Interviewer: This site on a DUF3137 domain-containing protein mixes aromatic rings with polar and acidic side chains, so a binder must cover greasy patches without stranding groups that prefer water. Our binder is a nanobody, and both chains are numbered sequentially.

The target is: MVEPKNYRIKSFVRERDFLANNFKNSYGYYLLDKPLYKEEIILHLSVDKEDNFVSINVNYANGTVFASFHNPDDRGNNNLYKKVVKAYNKLMSNMKDIFEEIEDENY

The starting design is: EVQLVESGGGLVQPGGSLTLSCAASGFTVSFGQMAWYRQAPGKKRELVAGVAMNGGKRYMDSVKGRFTISRDNAKNSVYLQMNSLRAEDTAVYYCAAYVYFPGGRLIKYWGQGTLVTVSS

In silico complex, binder last:
Amino acid sequence: MVEPKNYRIKSFVRERDFLANNFKNSYGYYLLDKPLYKEEIILHLSVDKEDNFVSINVNYANGTVFASFHNPDDRGNNNLYKKVVKAYNKLMSNMKDIFEEIEDENY
Amino acid sequence: EVQLVESGGGLVQPGGSLTLSCAASGFTVSFGQMAWYRQAPGKKRELVAGVAMNGGKRYMDSVKGRFTISRDNAKNSVYLQMNSLRAEDTAVYYCAAYVYFPGGRLIKYWGQGTLVTVSS
Repeated sequence: MVEPKNYRIKSFVRERDFLANNFKNSYGYYLLDKPLYKEEIILHLSVDKEDNFVSINVNYANGTVFASFHNPDDRGNNNLYKKVVKAYNKLMSNMKDIFEEIEDENY
Repeated sequence: EVQLVESGGGLVQPGGSLTLSCAASGFTVSFGQMAWYRQAPGKKRELVAGVAMNGGKRYMDSVKGRFTISRDNAKNSVYLQMNSLRAEDTAVYYCAAYVYFPGGRLIKYWGQGTLVTVSS
């Protein structure tokens, strides 16, 4: 089953690298909003400037949580979930200059 | 109102174990990104462990293999199991949550902290 991968910031990433990847410089955070499925499901990606904590929020356009993405127990043969996760993993893989994939053991 | 309440800190000998708990209210922990931080006197607060909404876990290098973060959605709680404790683990441990609210707001919440002292 395809699952959302986890990411952390690479060691030498600077503000210009975030801006080059279309992040917005906000108070305390770098923020990126990207559609993952039509205009209906949106990735809200943020990086805390103080500790580089990466926050990943996938919501419907009205702001409610897309629960299948966030809760492993809601997954299965959900075709919408599969499309969303595929789009998410592709988007993150296109930002390898900022993010590196982590495993549970290593982060 | 979002609240995070830590518990389980105390005095323990080197090599000992403690379990820290963080009880959350005002939001569902599976819809937030949860983390444990620690701060020793005179030092910067540092990320110890985190759990993403999808269950993915992250640890600082010095605690890998010794600490385990976990999330219990039924109890709306996050835990930090600390084994093989060392004097350098002495710190106030804080639970934190990154909570996304409708309307595009991401807010970071902190608990009050629980003291862990590792001393012989």

Designer: All structures and effects on binding here are computed, not measured. Each trial is compared with the best design so far, the reference.

Interviewer: In the model, does V51M/K108F, in CDR2 and CDR3, tighten or loosen the complex?

Designer: The starting design has no reliable placement, so its contacts are unknown. The modelled complex loosens. The variant is also unplaced, leaving the cause unclear.

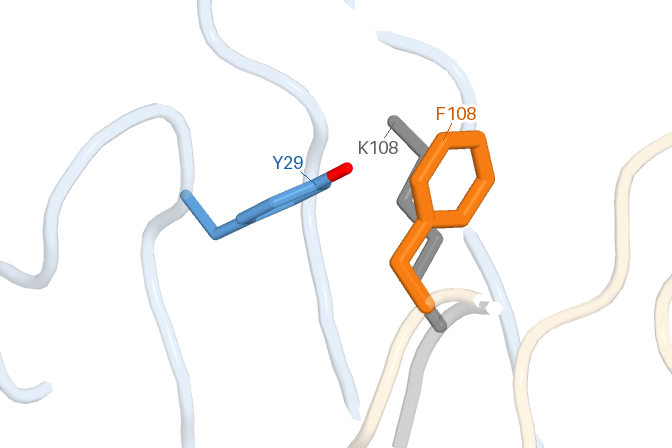
K108F near target Tyr29, with the old binder laid onto the new pose, the old side chain gray, the new orange and target residues blue. Only one of the repeated predictions is pictured each time, with dashes for its possible hydrogen bonds; the text goes by what most predictions agree on, which may be fewer bonds.

Interviewer: Is G56W/R58W, in CDR2 of that same unplaced design, expected to increase affinity?

Designer: No, it is expected to stay about level. Two large rings still yield no trustworthy pose.

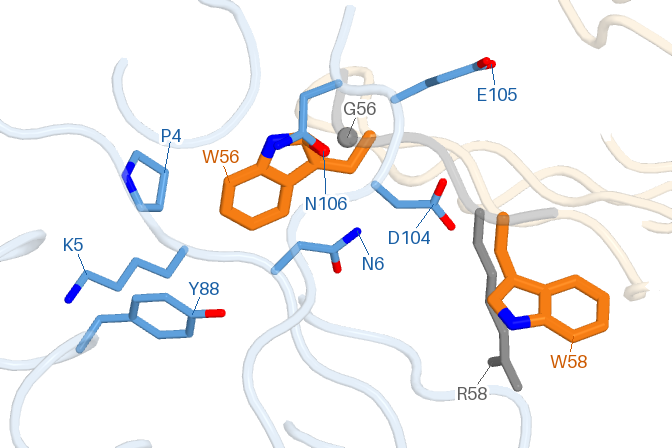
G56W/R58W near target Lys5, Asn6 and Glu105.

Interviewer: Is Q33N/R58K, in CDR1 and CDR2, likely to strengthen binding?

Designer: Yes, a large gain is predicted, and this becomes the reference. A definite pose emerges: Asn33 rests against target Phe53 and Ser55 and hydrogen-bonds to the backbone of target Ile56, while Lys58 grazes target Asp51, Asn52 and Phe53. The shorter amide may suit that strand, though neither change is isolated.

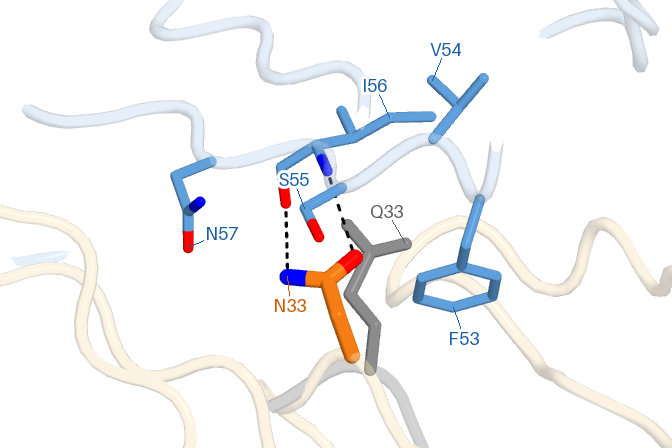
Q33N near target Phe53, Ser55 and Ile56.

Interviewer: Is the interaction likely to be reinforced by Y100E/L106W, in CDR3?

Designer: Tyr100 hydrogen-bonds to target His44 and lies against it, Asn57 and Asn59; Leu106 meets target Tyr29. The interaction is likely badly undermined, and the pose becomes uncertain. Trading a ring for a charge, or crowding at 106, could be responsible.

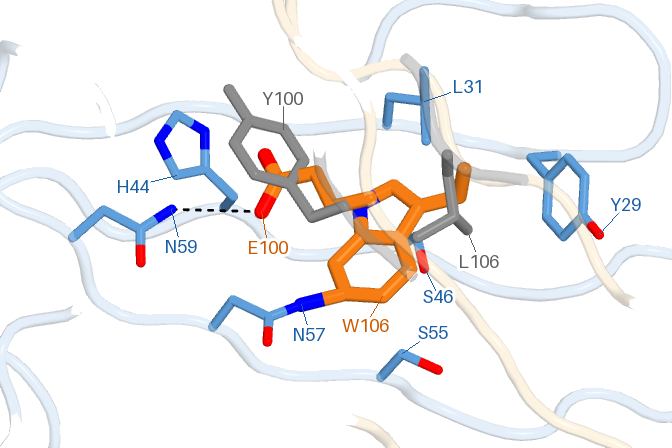
Y100E/L106W near target Tyr29, His44 and Asn57.

Interviewer: Choose a label for S30V/F31P, in CDR1: beneficial, detrimental or neutral.

Designer: Ser30 brushes target His70, and Phe31 covers target Val65, Ala67 and His70. The prediction is strongly detrimental, with no dependable placement. Proline removes the aromatic ring and constrains the backbone, a plausible cause, although valine may contribute.

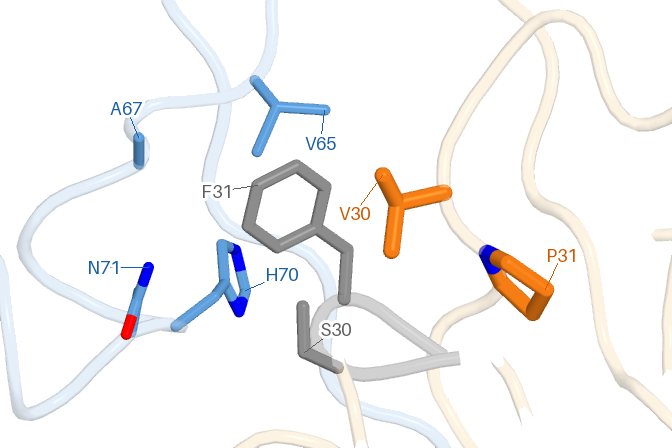
S30V/F31P near target Val65, Ala67 and His70, with the variant laid onto the earlier pose.

Interviewer: Your verdict on Y98F/L106V, in CDR3: help, hindrance or neither?

Designer: Tyr98 contacts target Tyr29, Asp48 and Phe53, hydrogen-bonding to the aspartate; Leu106 also meets that tyrosine. A predicted hindrance. Phe98 keeps only target Phe53, Val106 retains target Tyr29, and Tyr100 loses target Asn59. Thinner packing may explain it.

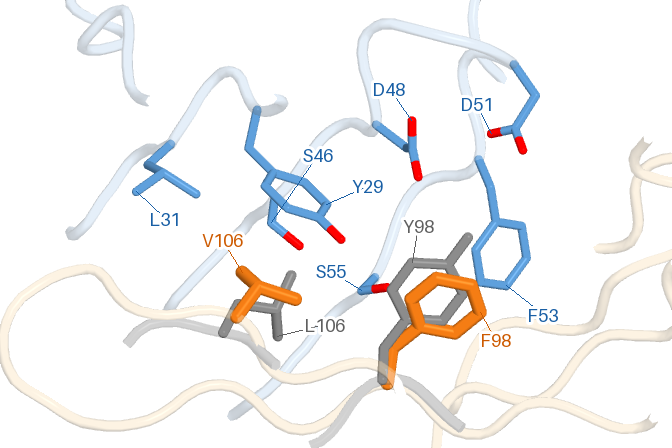
Y98F/L106V near target Tyr29, Asp48 and Phe53.

Interviewer: Does N33Q/Y59M tighten or loosen the modelled complex?

Designer: Asn33 bonds to the target's Ile56 backbone, and Tyr59, in CDR2, touches and hydrogen-bonds to target Asn106. The modelled complex loosens greatly, leaving no clear pose. A longer amide or a missing phenol could disrupt those bonds.

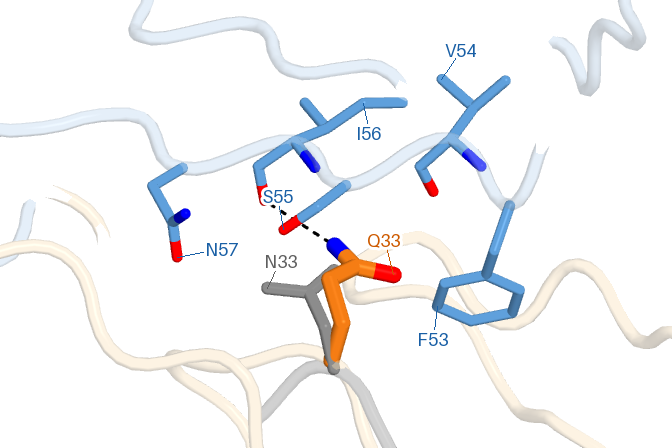
N33Q near target Phe53, Ser55 and Ile56.

Interviewer: Is K108H expected to increase affinity?

Designer: Lys108 forms a salt bridge with target Asp48. A large decrease is expected, and the placement becomes unreliable. Histidine is shorter and mostly uncharged, so it probably cannot sustain that pairing.

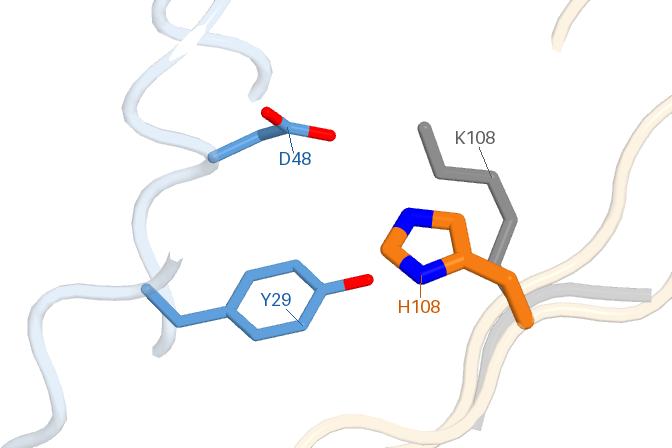
K108H near target Tyr29 and Asp48, with the variant laid onto the earlier pose.

Interviewer: Is Y100W likely to strengthen binding?

Designer: Tyr100 lies on target His44, Asn57 and Asn59, hydrogen-bonding to the histidine. The change is probably neutral, so the reference stands. Trp100 covers the same residues without that bond, and binder Pro102 loses target Gly63. The ring seems to matter more than the hydroxyl.

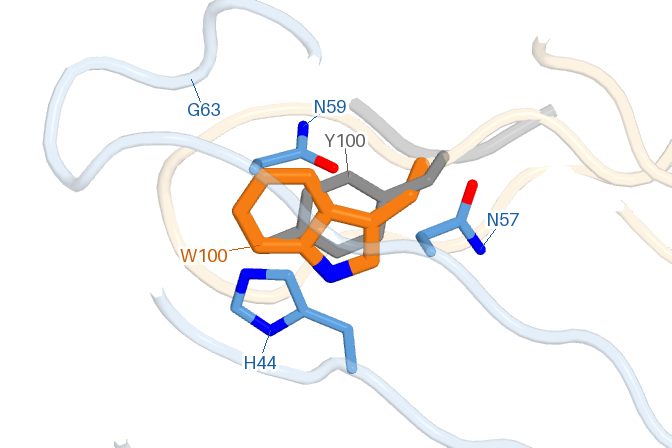
Y100W near target His44, Asn57 and Asn59.

Interviewer: Is A52V/Y98S likely to reinforce the interaction?

Designer: Ala52, in CDR2, touches target Ile56; Tyr98 spans target Tyr29, Asp48 and Phe53. The interaction is likely undermined. Val52 meets target Phe53 instead, and Ser98 only skims target Ser55. Binder Asn54 loses target Lys5 and Ile56. Lost packing may outweigh a new salt bridge from Lys57 to target Glu105.

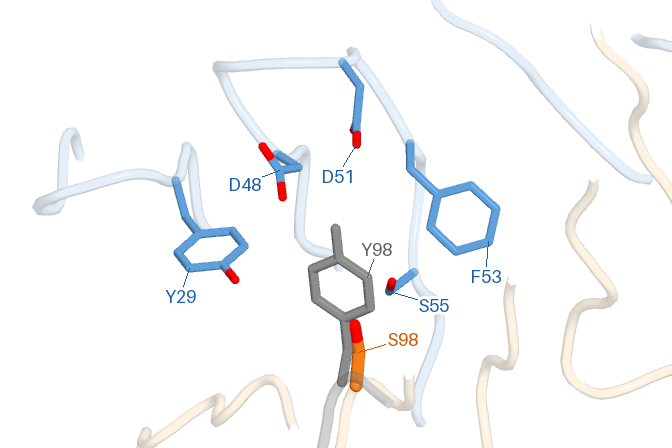
Y98S near target Asp48, Phe53 and Ser55.

Interviewer: Is G56N/Y100W beneficial, detrimental or neutral?

Designer: Gly56 scarcely reaches target Asn6, and Tyr100 sits on target His44, Asn57 and Asn59. It is predicted to be beneficial, and both changes enter the reference. Asn56 presses against target Asn6 and hydrogen-bonds to the target's Tyr7 backbone. Trp100 adds target Gly63, which binder Pro102 loses, and Asn54 gives up its bond to target Lys5. Since Y100W alone looks neutral, Asn56 probably supplies the gain.

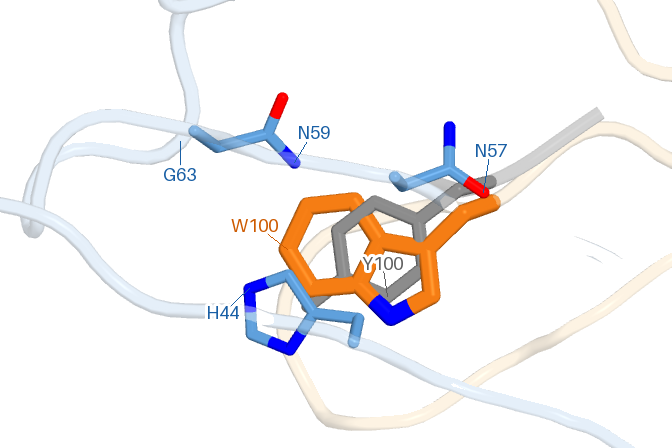
Y100W near target His44, Asn59 and Gly63.

Interviewer: Is G55N/K57L, in CDR2, a help, a hindrance or neither?

Designer: Gly55 grazes target Glu105, which Lys57 holds through a salt bridge and a backbone-to-backbone hydrogen bond. Neither, by prediction, so the reference stays. Asn55 brushes target Asn6, and Leu57 leans on target Tyr107, perhaps offsetting the lost bonds.

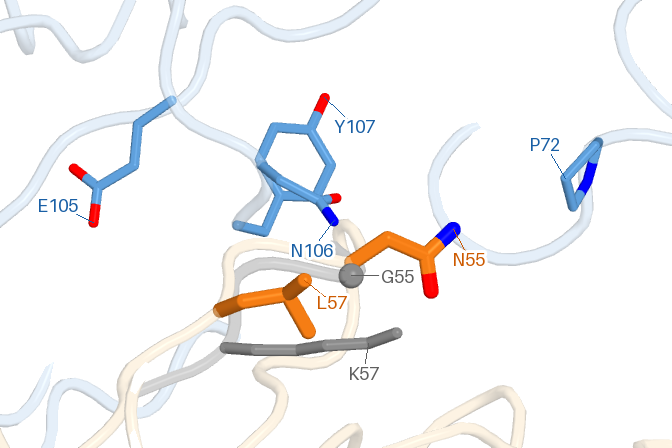
G55N/K57L near target Glu105 and Tyr107.

Interviewer: In the model, does F31Y/N56K tighten or loosen the complex?

Designer: Phe31 covers target Val65, Ala67 and His70; Asn56 engages target Asn6 and Tyr7. The modelled complex loosens sharply, with no credible pose. A hydroxyl may suit that largely nonpolar patch poorly, or lysine may fail to replace the amide's bond.

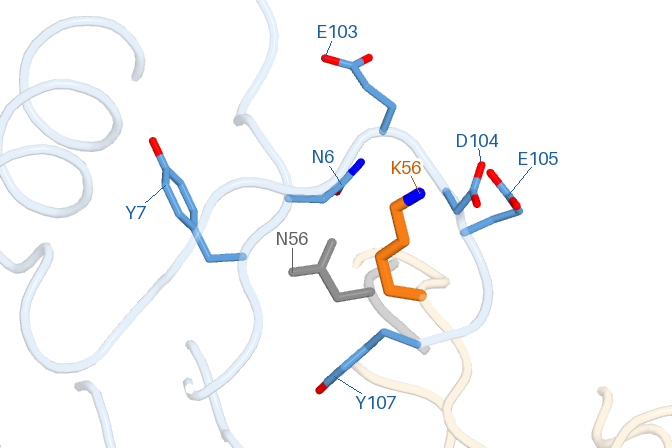
N56K near target Asn6, Tyr7 and Glu105.

Interviewer: Should we expect higher affinity from K57M/L106F?

Designer: Lys57 pairs with target Glu105, and Leu106 touches target Tyr29. No, a decrease is expected. Met57 only skims target Glu105 and Tyr107, while Phe106 moves onto target Leu31, His44, Leu45, Ser46 and Asn57. That broader contact apparently does not repay what is lost.

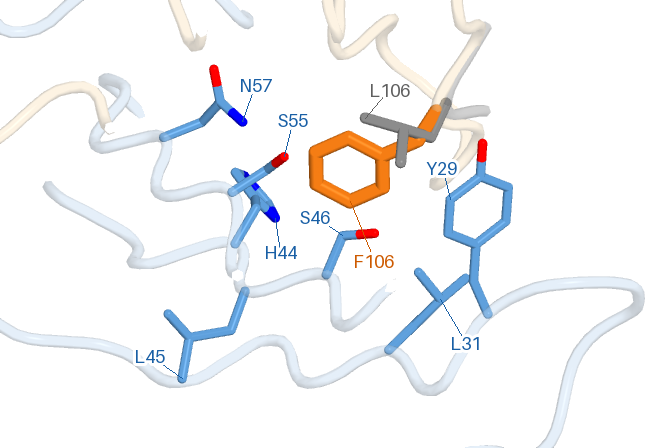
L106F near target Tyr29, Leu31 and His44.

Interviewer: Is N33Q/M53A likely to strengthen binding?

Designer: Asn33 now hydrogen-bonds to target Asn57 as well as the Ile56 backbone; Met53, in CDR2, lies across target Ile56, Asn57 and His70. Binding probably weakens greatly. Gln33 bonds to target Ser55 instead, Ala53 hardly reaches methionine's partners, and binder Trp100 shifts its contacts. Both the redirected amide and the lost bulk may cost.

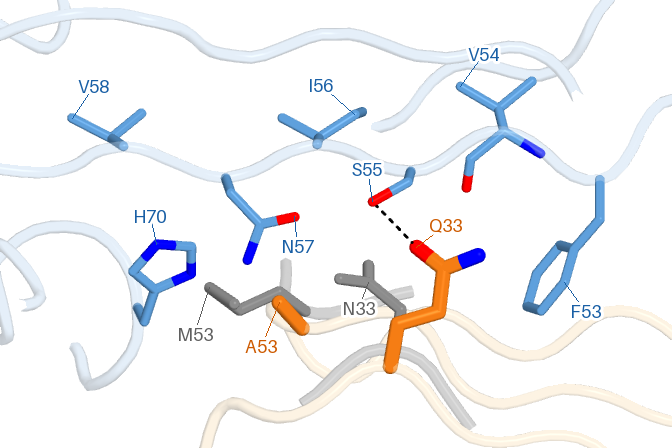
N33Q/M53A near target Ser55, Ile56 and His70.

Interviewer: Is the interaction likely to be reinforced by N56A/K57T?

Designer: Asn56 bonds to the target's Tyr7 backbone, and Lys57 to target Glu105. No, it is likely severely undermined. Ala56 merely brushes target Asn6 and Glu105; Thr57 bonds to that glutamate's backbone without a salt bridge. Losing the bridge appears tolerable in G55N/K57L, so I suspect the missing amide, though this trial cannot separate them.

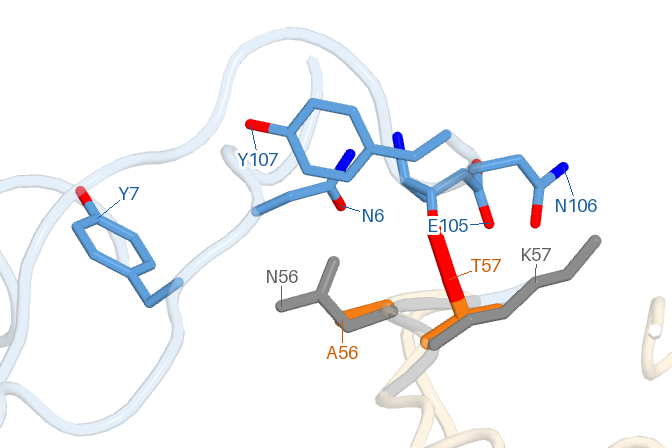
N56A/K57T near target Asn6, Tyr7 and Glu105.

Interviewer: Which label fits Y98I: beneficial, detrimental or neutral?

Designer: Tyr98 touches target Tyr29, Asp48, Phe53 and Ser55, hydrogen-bonding to the aspartate. Beneficial, the model predicts, and this becomes the reference. Ile98 keeps only target Phe53; Lys58 gains packing against target Asn52, while binder Tyr37 loses packing against target Asp51. A branched hydrophobe may fit better, but the contacts alone do not explain the gain.

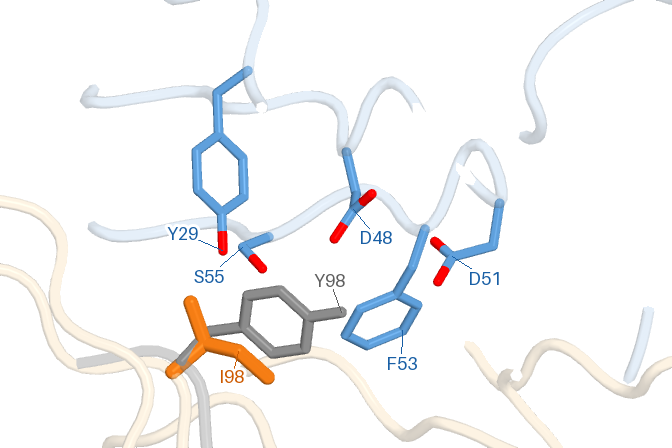
Y98I near target Tyr29, Asp48 and Phe53.

Interviewer: Which design is best overall?

Designer: The one carrying Q33N/G56N/R58K/Y98I/Y100W, which has a confident modelled interface and is predicted to bind far better than the start: EVQLVESGGGLVQPGGSLTLSCAASGFTVSFGNMAWYRQAPGKKRELVAGVAMNGNKKYMDSVKGRFTISRDNAKNSVYLQMNSLRAEDTAVYYCAAIVWFPGGRLIKYWGQGTLVTVSS

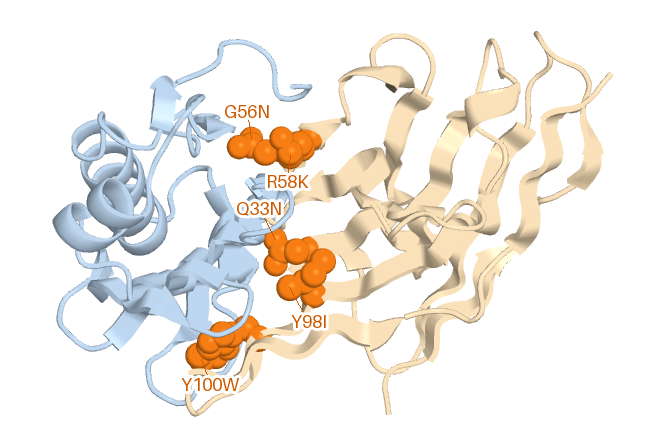
The final complex, with the target pale blue, the binder pale orange and side chains that differ from the start as orange spheres.

Interviewer: What does this target want from a binder?

Designer: The predictions favor short amides that reach the target's backbone: Asn33 to target Ile56, and Asn56 to target Tyr7. They favor nonpolar cover, with Phe31 on target Val65, Ala67 and His70, Met53 on target Ile56, Ile98 on target Phe53, and Leu106 on target Tyr29. Position 100 suits tyrosine or tryptophan over target His44, and Lys108 supplies a positive partner for target Asp48. Binder residues 57 to 59 line the target's tail, where the salt bridge looks replaceable.

They argue most directly against histidine at 108. Glutamine at 33, proline or tyrosine at 31, alanine at 53, alanine or lysine at 56, glutamate at 100 and resizing Leu106 also look unfavorable, although that evidence comes from paired changes.